# Designing a minibinder against a flagellar hook-basal body protein

A single phenylalanine stands out at this binding site, on a mostly helical surface rich in methionine and glutamine. The target is a flagellar hook-basal body complex protein from Betaproteobacteria, and the binder is a 74-residue, three-helix miniprotein. All structures and binding effects described here are predicted by computation, not measured.

Target sequence: MPNALATAAVSMQNDMRYMQTVAQNMANIATPGYKRAIPVAQAFDAALMAAAPGPQQATPGAVPELPQPPVSSVPDLSAGAVKQTGRLWDLAITGDGYFELATPEGPAYTRAGDFRLDGQGRLVSQHGYPVQGLDGPLQLNGSAAVAIGHDGRITQDGAAVGQIKLVRFADTRALHKNGAGLLQGAEGTPDPRPELQSGYLENSNVSPLREMVAMMETTRRFEAAQKLYQGYDEALGSAIQKLGQF

Starting binder: SDDDELSDAEVEEMAREVRKHLGEEAAKAYRQQRKVVRKHRRMMRRGETEFSEEMRADARELARLLRKALKALE

Predicted complex (target, then binder):
Amino acid sequence: MPNALATAAVSMQNDMRYMQTVAQNMANIATPGYKRAIPVAQAFDAALMAAAPGPQQATPGAVPELPQPPVSSVPDLSAGAVKQTGRLWDLAITGDGYFELATPEGPAYTRAGDFRLDGQGRLVSQHGYPVQGLDGPLQLNGSAAVAIGHDGRITQDGAAVGQIKLVRFADTRALHKNGAGLLQGAEGTPDPRPELQSGYLENSNVSPLREMVAMMETTRRFEAAQKLYQGYDEALGSAIQKLGQF
Amino acid sequence: SDDDELSDAEVEEMAREVRKHLGEEAAKAYRQQRKVVRKHRRMMRRGETEFSEEMRADARELARLLRKALKALE
């Protein structure tokens, strides 16, 4: 009885963590370059914990409470759909690379190509982080005509300004999202064959239908666990009351 | 579809039970969760495929409430 109540409560908390991840994805369906967060298999971590030295063999009613690891997430790095926007500083990568941004915490990476010029003429992300070229930040002259080649070379009135740096990673498993939603945790190398398009923007790779189905399934699971918790709690209360009548 | 629709009274009853066991922040998150589910079911019935700004804002609020509720349970 008490172990069943604890198990149901832990199940509800894990469903809340799962729902939190799904809700973050749903909030970012329209966020350019957003990479869906995948809840990392608590089943794998739970299997490792269940195999740890100790007497616990997933037997109901005899299991002491184990610490539940928090649900973590990893980014789904698959490409999002590309849409035509017609805006010069909307850039979509057509290969496997990432834009490099300079942040106070070091280099960070993104597929979000919705850039702008700041008041100093620097190319920046929507949050103001400088977009890196092969030779450092990209500086442009005010209103001079701009052309952006498919390899990321930028010219103004025919004069070279720089080339947008795209970075590739040999192993993306070390990449994680930071607090700003940018990718960090691995060092990449410049893409030898950069490919991008001006006037296009990569959308989120979140599927609205998939996330909605996940939300509804998790909601049903949460409600079922709550009903089980309530039923066990009521059964325990009745047993205690009956015993107390002596 | 009918098995996922709860009346306002049914949502409030479940929210009261959630509050008893997981606290007030979890109950707030549950109410918001049901609001999000209800709006998405309307979207599906109408054959709409794009989320509105309002629906994205509702999802953002749900994420915030869940984070707060989970922190309160630590």

That phenylalanine is the target's Phe222, which sits beside Glu223. Each design edits the current lead, meaning the best binder so far, and is compared with it. We begin with the starting binder as the lead.

## Q33M

Gln33, on the binder's second helix, rests against the target's Met19 and Thr219 and hydrogen-bonds to the threonine. The Q33M edit sharply decreases predicted affinity for the target.

No reliable complex emerges, so there are no new contacts to inspect. Methionine is about as long as glutamine but lacks its amide, which makes the hydrogen bond the first suspect.

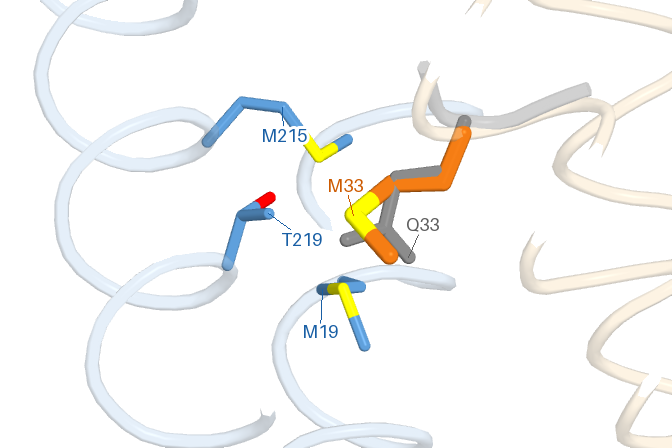
Q33M near the target's Met19, Met215 and Thr219, with the old side chain in gray, the new one in orange and target residues in blue. Throughout, dashed lines are the polar contacts of just the one model drawn; the description keeps to bonds found in a majority of the models.

## A63G

Ala63, on the binder's third helix, meets the target's Ala23 and Gln24. With A63G, affinity will probably decrease.

Glycine only grazes the target's Gln20 and Ala23, and binder Arg41 loses its contact with target Met216. Removing the methyl group likely loosens a close fit, and glycine also tends to destabilize helices.

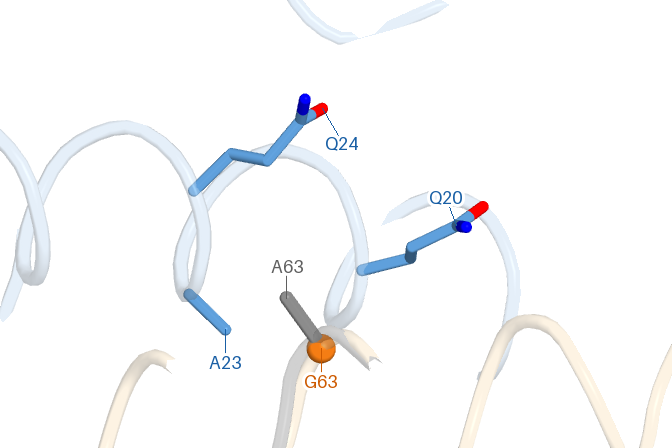
A63G beside the target's Gln20, Ala23 and Gln24.

## R34I/V36F

On the binder's second helix, Arg34 forms a salt bridge with the target's Glu223, while Val36 just brushes target Met26. When we examine binding for R34I/V36F, the prediction is a large loss relative to the current lead.

The variant cannot be placed with confidence. Isoleucine cannot form the salt bridge, and phenylalanine adds considerable bulk, but the paired edits leave us unable to blame either alone.

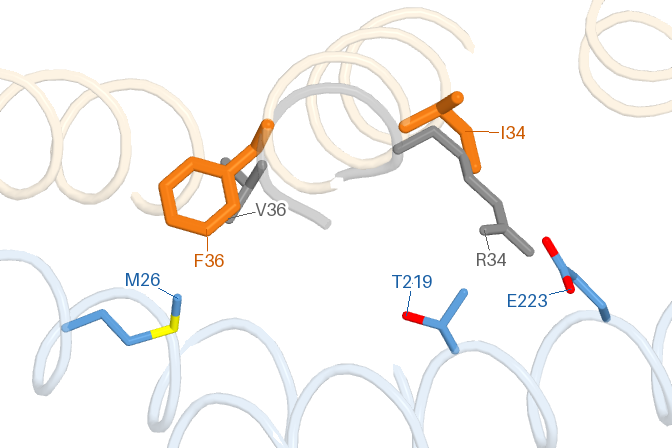
R34I/V36F laid onto the earlier design's pose, with the target's Met26, Thr219 and Glu223.

## F51W

Phe51, in a binder loop, nestles against the target's Met26, Ile29 and Pro208. So, F51W versus the current lead: they are predicted to bind about equally well.

The modelled binder sits differently, however, with tryptophan against the target's Gln20 and Ala23. A tie in another pose does not show that the original patch accepts a larger ring. We keep Phe51.

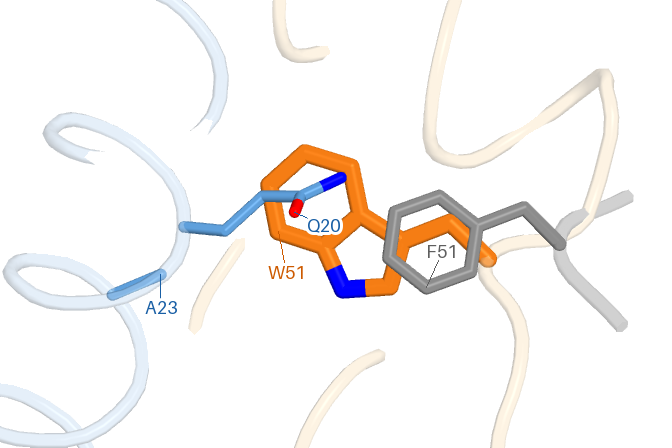
F51W with the target's Gln20 and Ala23, the old binder laid onto the new pose.

## A59V/A63H

Both alanines lie on the binder's third helix, Ala59 facing the target's Met26 and Ala27, and Ala63 facing Ala23 and Gln24. The computed verdict on A59V/A63H is that it seems to hurt binding badly.

No trustworthy pose results. Facing alanines let helices approach closely, so larger side chains may hold them apart, although either edit could be responsible.

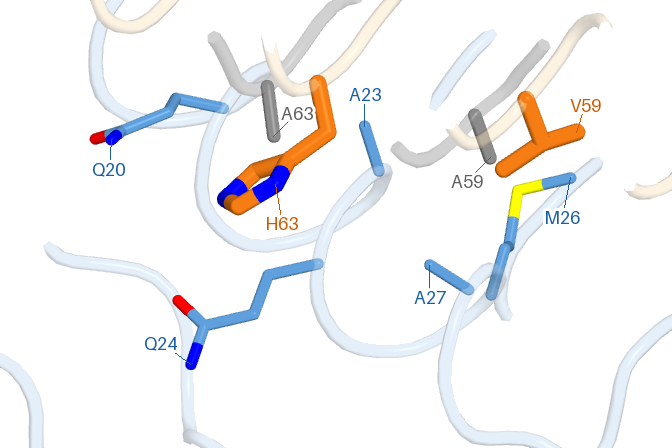
A59V/A63H with the target's Gln20, Ala23, Gln24, Met26 and Ala27.

## L6Y/L73H

Binder Leu6, in a loop near the N terminus, has only slight contact with the target's Glu223. Leu73, near the end of the third helix, lies against target Gln13 and Met16. The L6Y/L73H variant is modelled to engage the target far less strongly than the current lead does.

Its placement is uncertain. A polar histidine may be a poor partner for methionine, but the tyrosine's effect cannot be separated out.

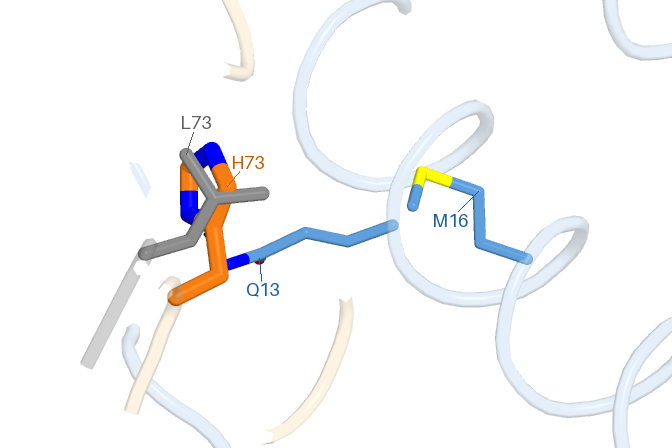
The L73H edit beside the target's Gln13 and Met16.

## Y30F/A63E

Tyr30, on the binder's second helix, contacts the target's Phe222 and Glu223 and hydrogen-bonds to the glutamate. Binder Ala63 faces target Ala23 and Gln24. Together, the Y30F/A63E edits greatly reduce predicted affinity.

Again there is no dependable complex. One edit removes a hydrogen-bond donor, and the other puts a larger, charged group into a tight space. Either is a plausible cause.

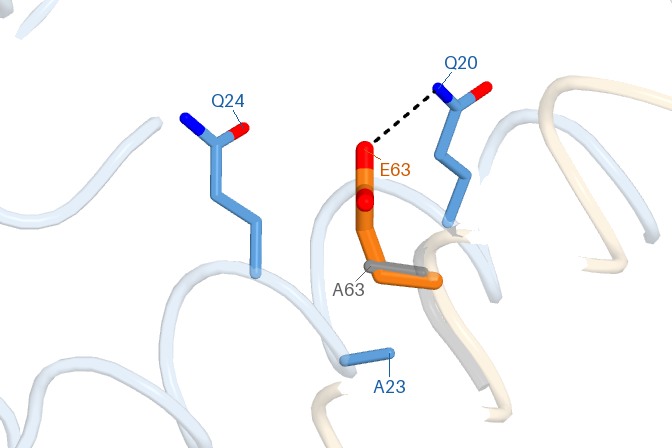
The A63E edit near the target's Gln20, Ala23 and Gln24.

## L73I

We return to binder Leu73 and its target neighbours, Gln13 and Met16. If L73I is made, affinity is expected to increase.

Isoleucine touches the same two residues, so the contacts do not explain the gain. It stays hydrophobic, and its different branching may simply fit better. L73I is carried forward in the current lead.

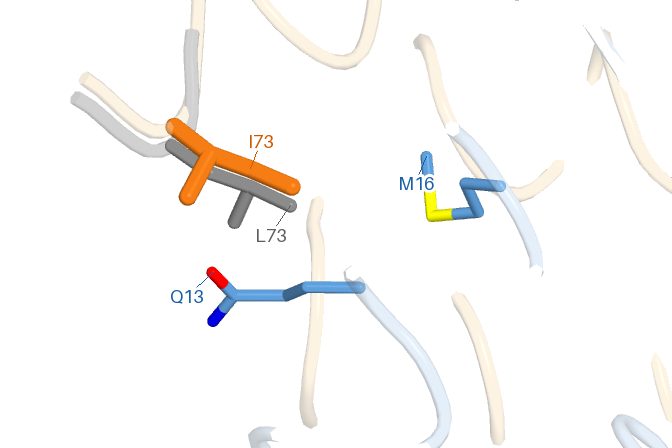
L73I beside the target's Gln13 and Met16.

## Y30T

Binder Tyr30 supplies both a ring against the target's Phe222 and a hydrogen bond to Glu223. Examining Y30T for binding gives a large predicted loss against the current lead.

Threonine scarcely reaches Phe222 and makes no bond to Glu223. Binder Met14 also loses target Lys227, and binder Val18 loses target Gln226. Threonine has a hydroxyl, but apparently on too short a side chain to substitute.

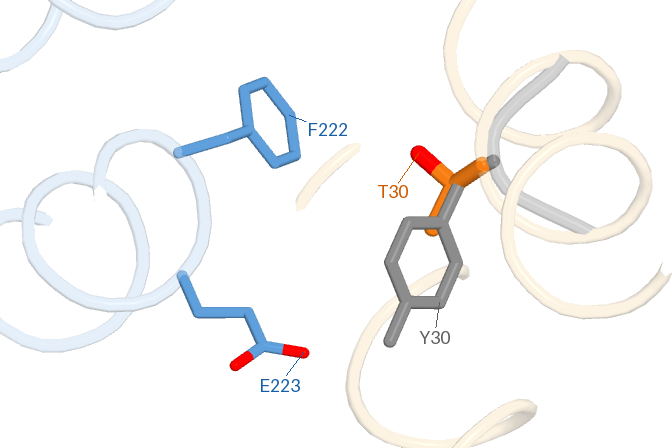
Y30T with the target's Phe222 and Glu223.

## Y30E/R34H

These edits replace two binder partners of the target's Glu223: the hydrogen-bonding Tyr30, which also touches Phe222, and the salt-bridging Arg34. Set Y30E/R34H against the current lead, and the variant is predicted to bind much more weakly.

Glu30 still touches Phe222 but brings a negative charge close to Glu223, and His34 offers a hydrogen bond in place of the salt bridge. Binder Met14 and Val18 lose the same contacts as with Y30T, while binder Arg56 gains target Ala27. Charge repulsion and the missing bridge may both contribute.

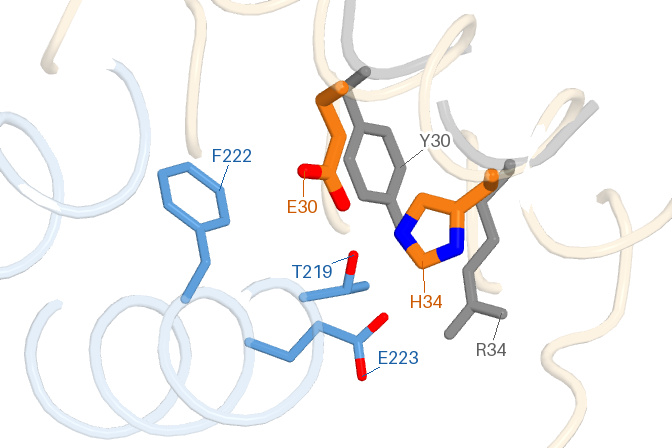
Y30E/R34H with the target's Thr219, Phe222 and Glu223.

## V37K

Val37, on the binder's second helix, sits against the target's Thr219. Our reading of V37K is that it seems, in the model, to damage binding severely.

No convincing pose is found. Lysine is long and charged, and it probably suits this largely nonpolar stretch of the target much less well than compact valine.

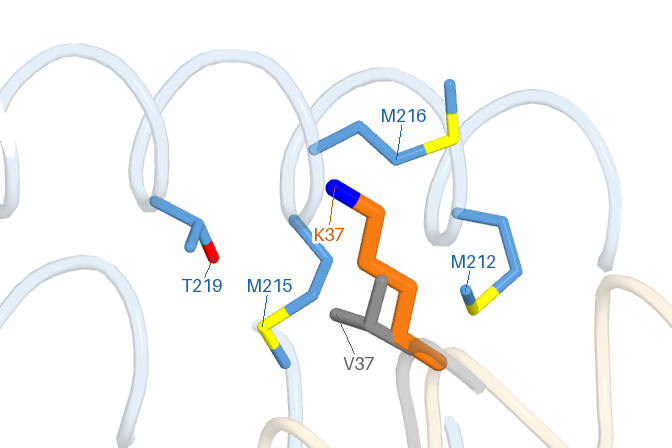
V37K among the target's Met212, Met215, Met216 and Thr219.

## Y30F

This design removes only the hydroxyl from binder Tyr30, the residue that touches the target's Phe222 and hydrogen-bonds to Glu223. The Y30F variant is predicted to engage the target much less strongly than the current lead.

The complex can no longer be modelled with confidence. Compare this with Y30T: neither the ring alone nor a hydroxyl on a short side chain is enough. The position seems to need a ring that carries a hydroxyl out to Glu223. This edit could also account for the earlier Y30F/A63E result, leaving the effect of A63E unknown.

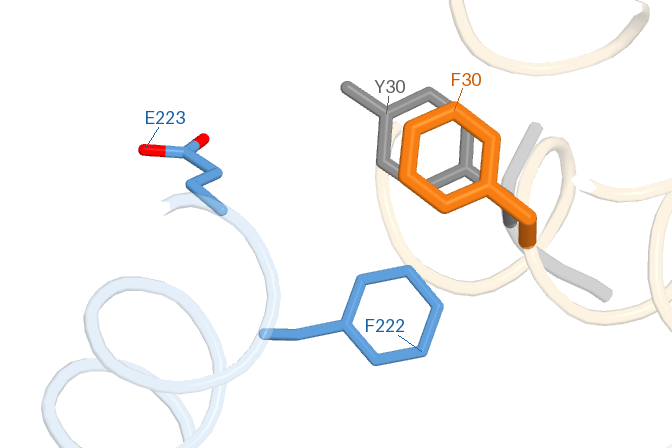
Y30F with the target's Phe222 and Glu223.

## M14I/R56I

Met14, on the binder's first helix, contacts the target's Glu223 and Gln226, as well as Lys227. Arg56, on the third helix, touches target Ala30. Within the binder, M14I/R56I increases predicted affinity.

Ile14 only skims Glu223 and Gln226, Ile56 settles against target Ala27, and binder Val18 loses target Gln226. A hydrophobic residue may suit the surface around Ala27 better than arginine, but the contacts give no clear explanation and neither edit is tested alone. Both join L73I in the current lead.

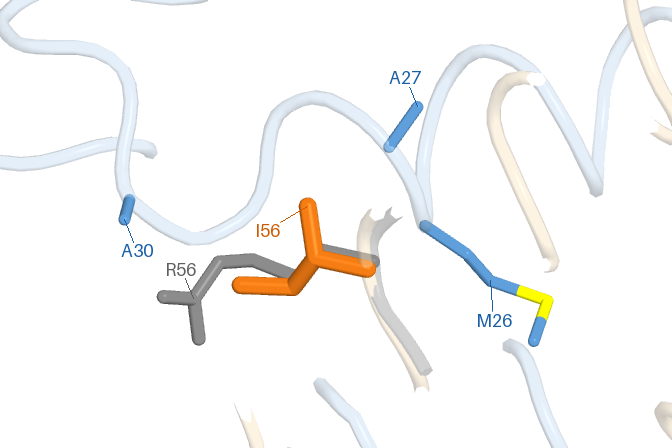
The R56I edit near the target's Met26, Ala27 and Ala30.

## Q33M

We revisit binder Gln33 in the updated lead, where it contacts the target's Met19 and hydrogen-bonds to Thr219. In the event of Q33M, affinity will probably fall steeply.

This time there is a pose to read. Methionine keeps both neighbours but loses the hydrogen bond. Binder Arg60 and Ala63 pick up target Ala27 and Gln24, respectively, without making up the difference. This supports the inference that the amide matters beyond the space it fills.

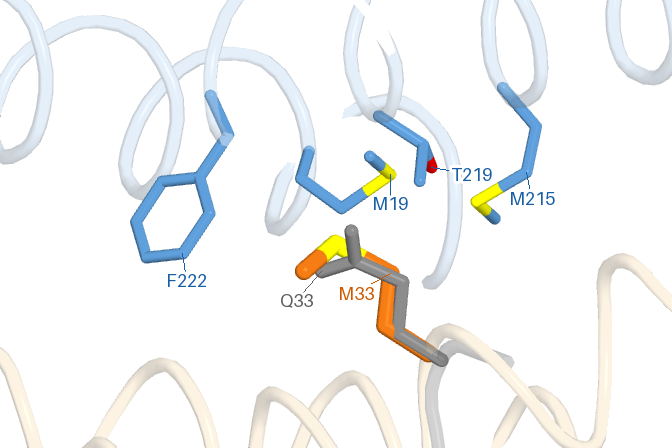
Q33M with the target's Met19, Met215, Thr219 and Phe222.

## Q33M/R41N

Here the replacement of binder Gln33, the hydrogen-bond partner of target Thr219, is paired with an edit further along the same helix. Arg41 touches the target's Met216 and lies near the like-charged Arg220. For Q33M/R41N, the predicted binding result is a large loss relative to the current lead.

No reliable placement emerges. Any relief of charge repulsion fails to offset the loss, and because Q33M is so costly by itself, we learn little about R41N.

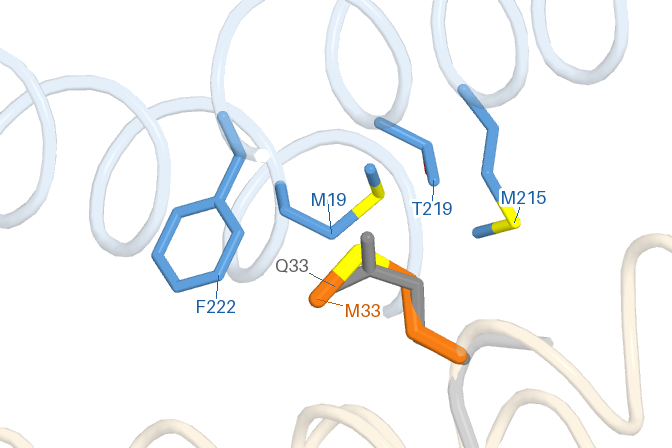
The Q33M edit of this pair, with the target's Met19, Met215, Thr219 and Phe222.

## H40Q

His40, on the binder's second helix, contacts the target's Met26 and Met212. So, H40Q versus the current lead: the variant is predicted to bind more tightly.

Glutamine keeps Met212 and trades Met26 for Met215 and Met216, while binder Arg41 loses Met216. No new hydrogen bond appears, so the likely benefit is shape, with a flexible side chain fitting among the methionines better than a rigid ring. H40Q is carried forward.

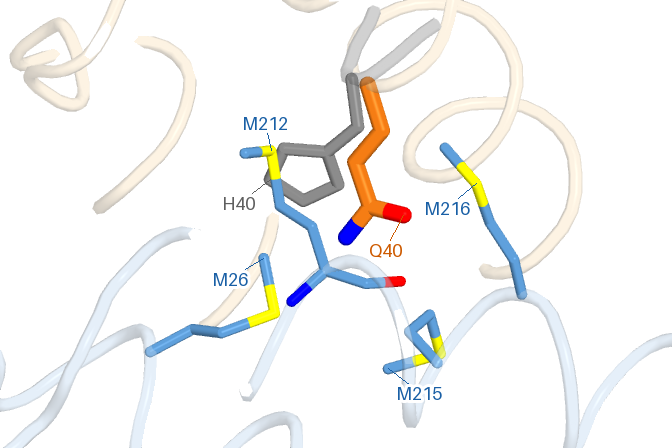
H40Q among the target's Met26, Met212, Met215 and Met216.

## The final design: M14I/H40Q/R56I/L73I

This last lead is the best design overall. It is predicted to bind far better than the starting binder, and its interface is modelled with confidence.

Final binder: SDDDELSDAEVEEIAREVRKHLGEEAAKAYRQQRKVVRKQRRMMRRGETEFSEEMIADARELARLLRKALKAIE

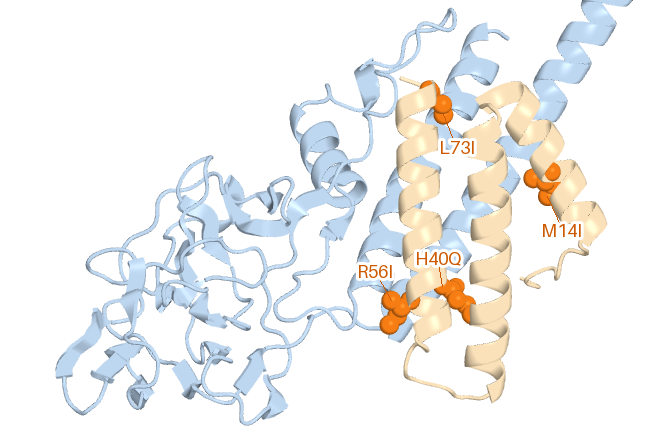
The final complex, with the target in pale blue, the binder in pale orange and the side chains that differ from the start as orange spheres.

## What this target wants from a binder

The predictions favor a few well-placed polar groups within a broad nonpolar interface. Binder position 30 wants tyrosine, with its ring at the target's Phe222 and its hydroxyl at Glu223. Position 33 wants glutamine, hydrogen-bonded to target Thr219. Binder Arg34 is worth keeping for its salt bridge to Glu223, though it is only ever edited in pairs.

Around these, the predictions favor compact valine at binder position 37, glutamine at 40 among the target's methionines, and isoleucine at 73 beside target Met16. Isoleucines at 14 and 56 are supported only together. Binder Phe51 covers the target's Met26 and Ile29, while Leu62, Leu66 and Leu70 provide further packing that these designs leave untested. Alanines at binder positions 59 and 63 appear to suit the close approach to target Ala27 and Ala23.

The predictions argue against removing the hydrogen-bonding groups at binder positions 30 and 33, or placing lysine at 37 or glycine at 63. On the less certain evidence of paired edits, they also discourage negative charge beside the target's Glu223 and extra bulk at binder positions 59 and 63.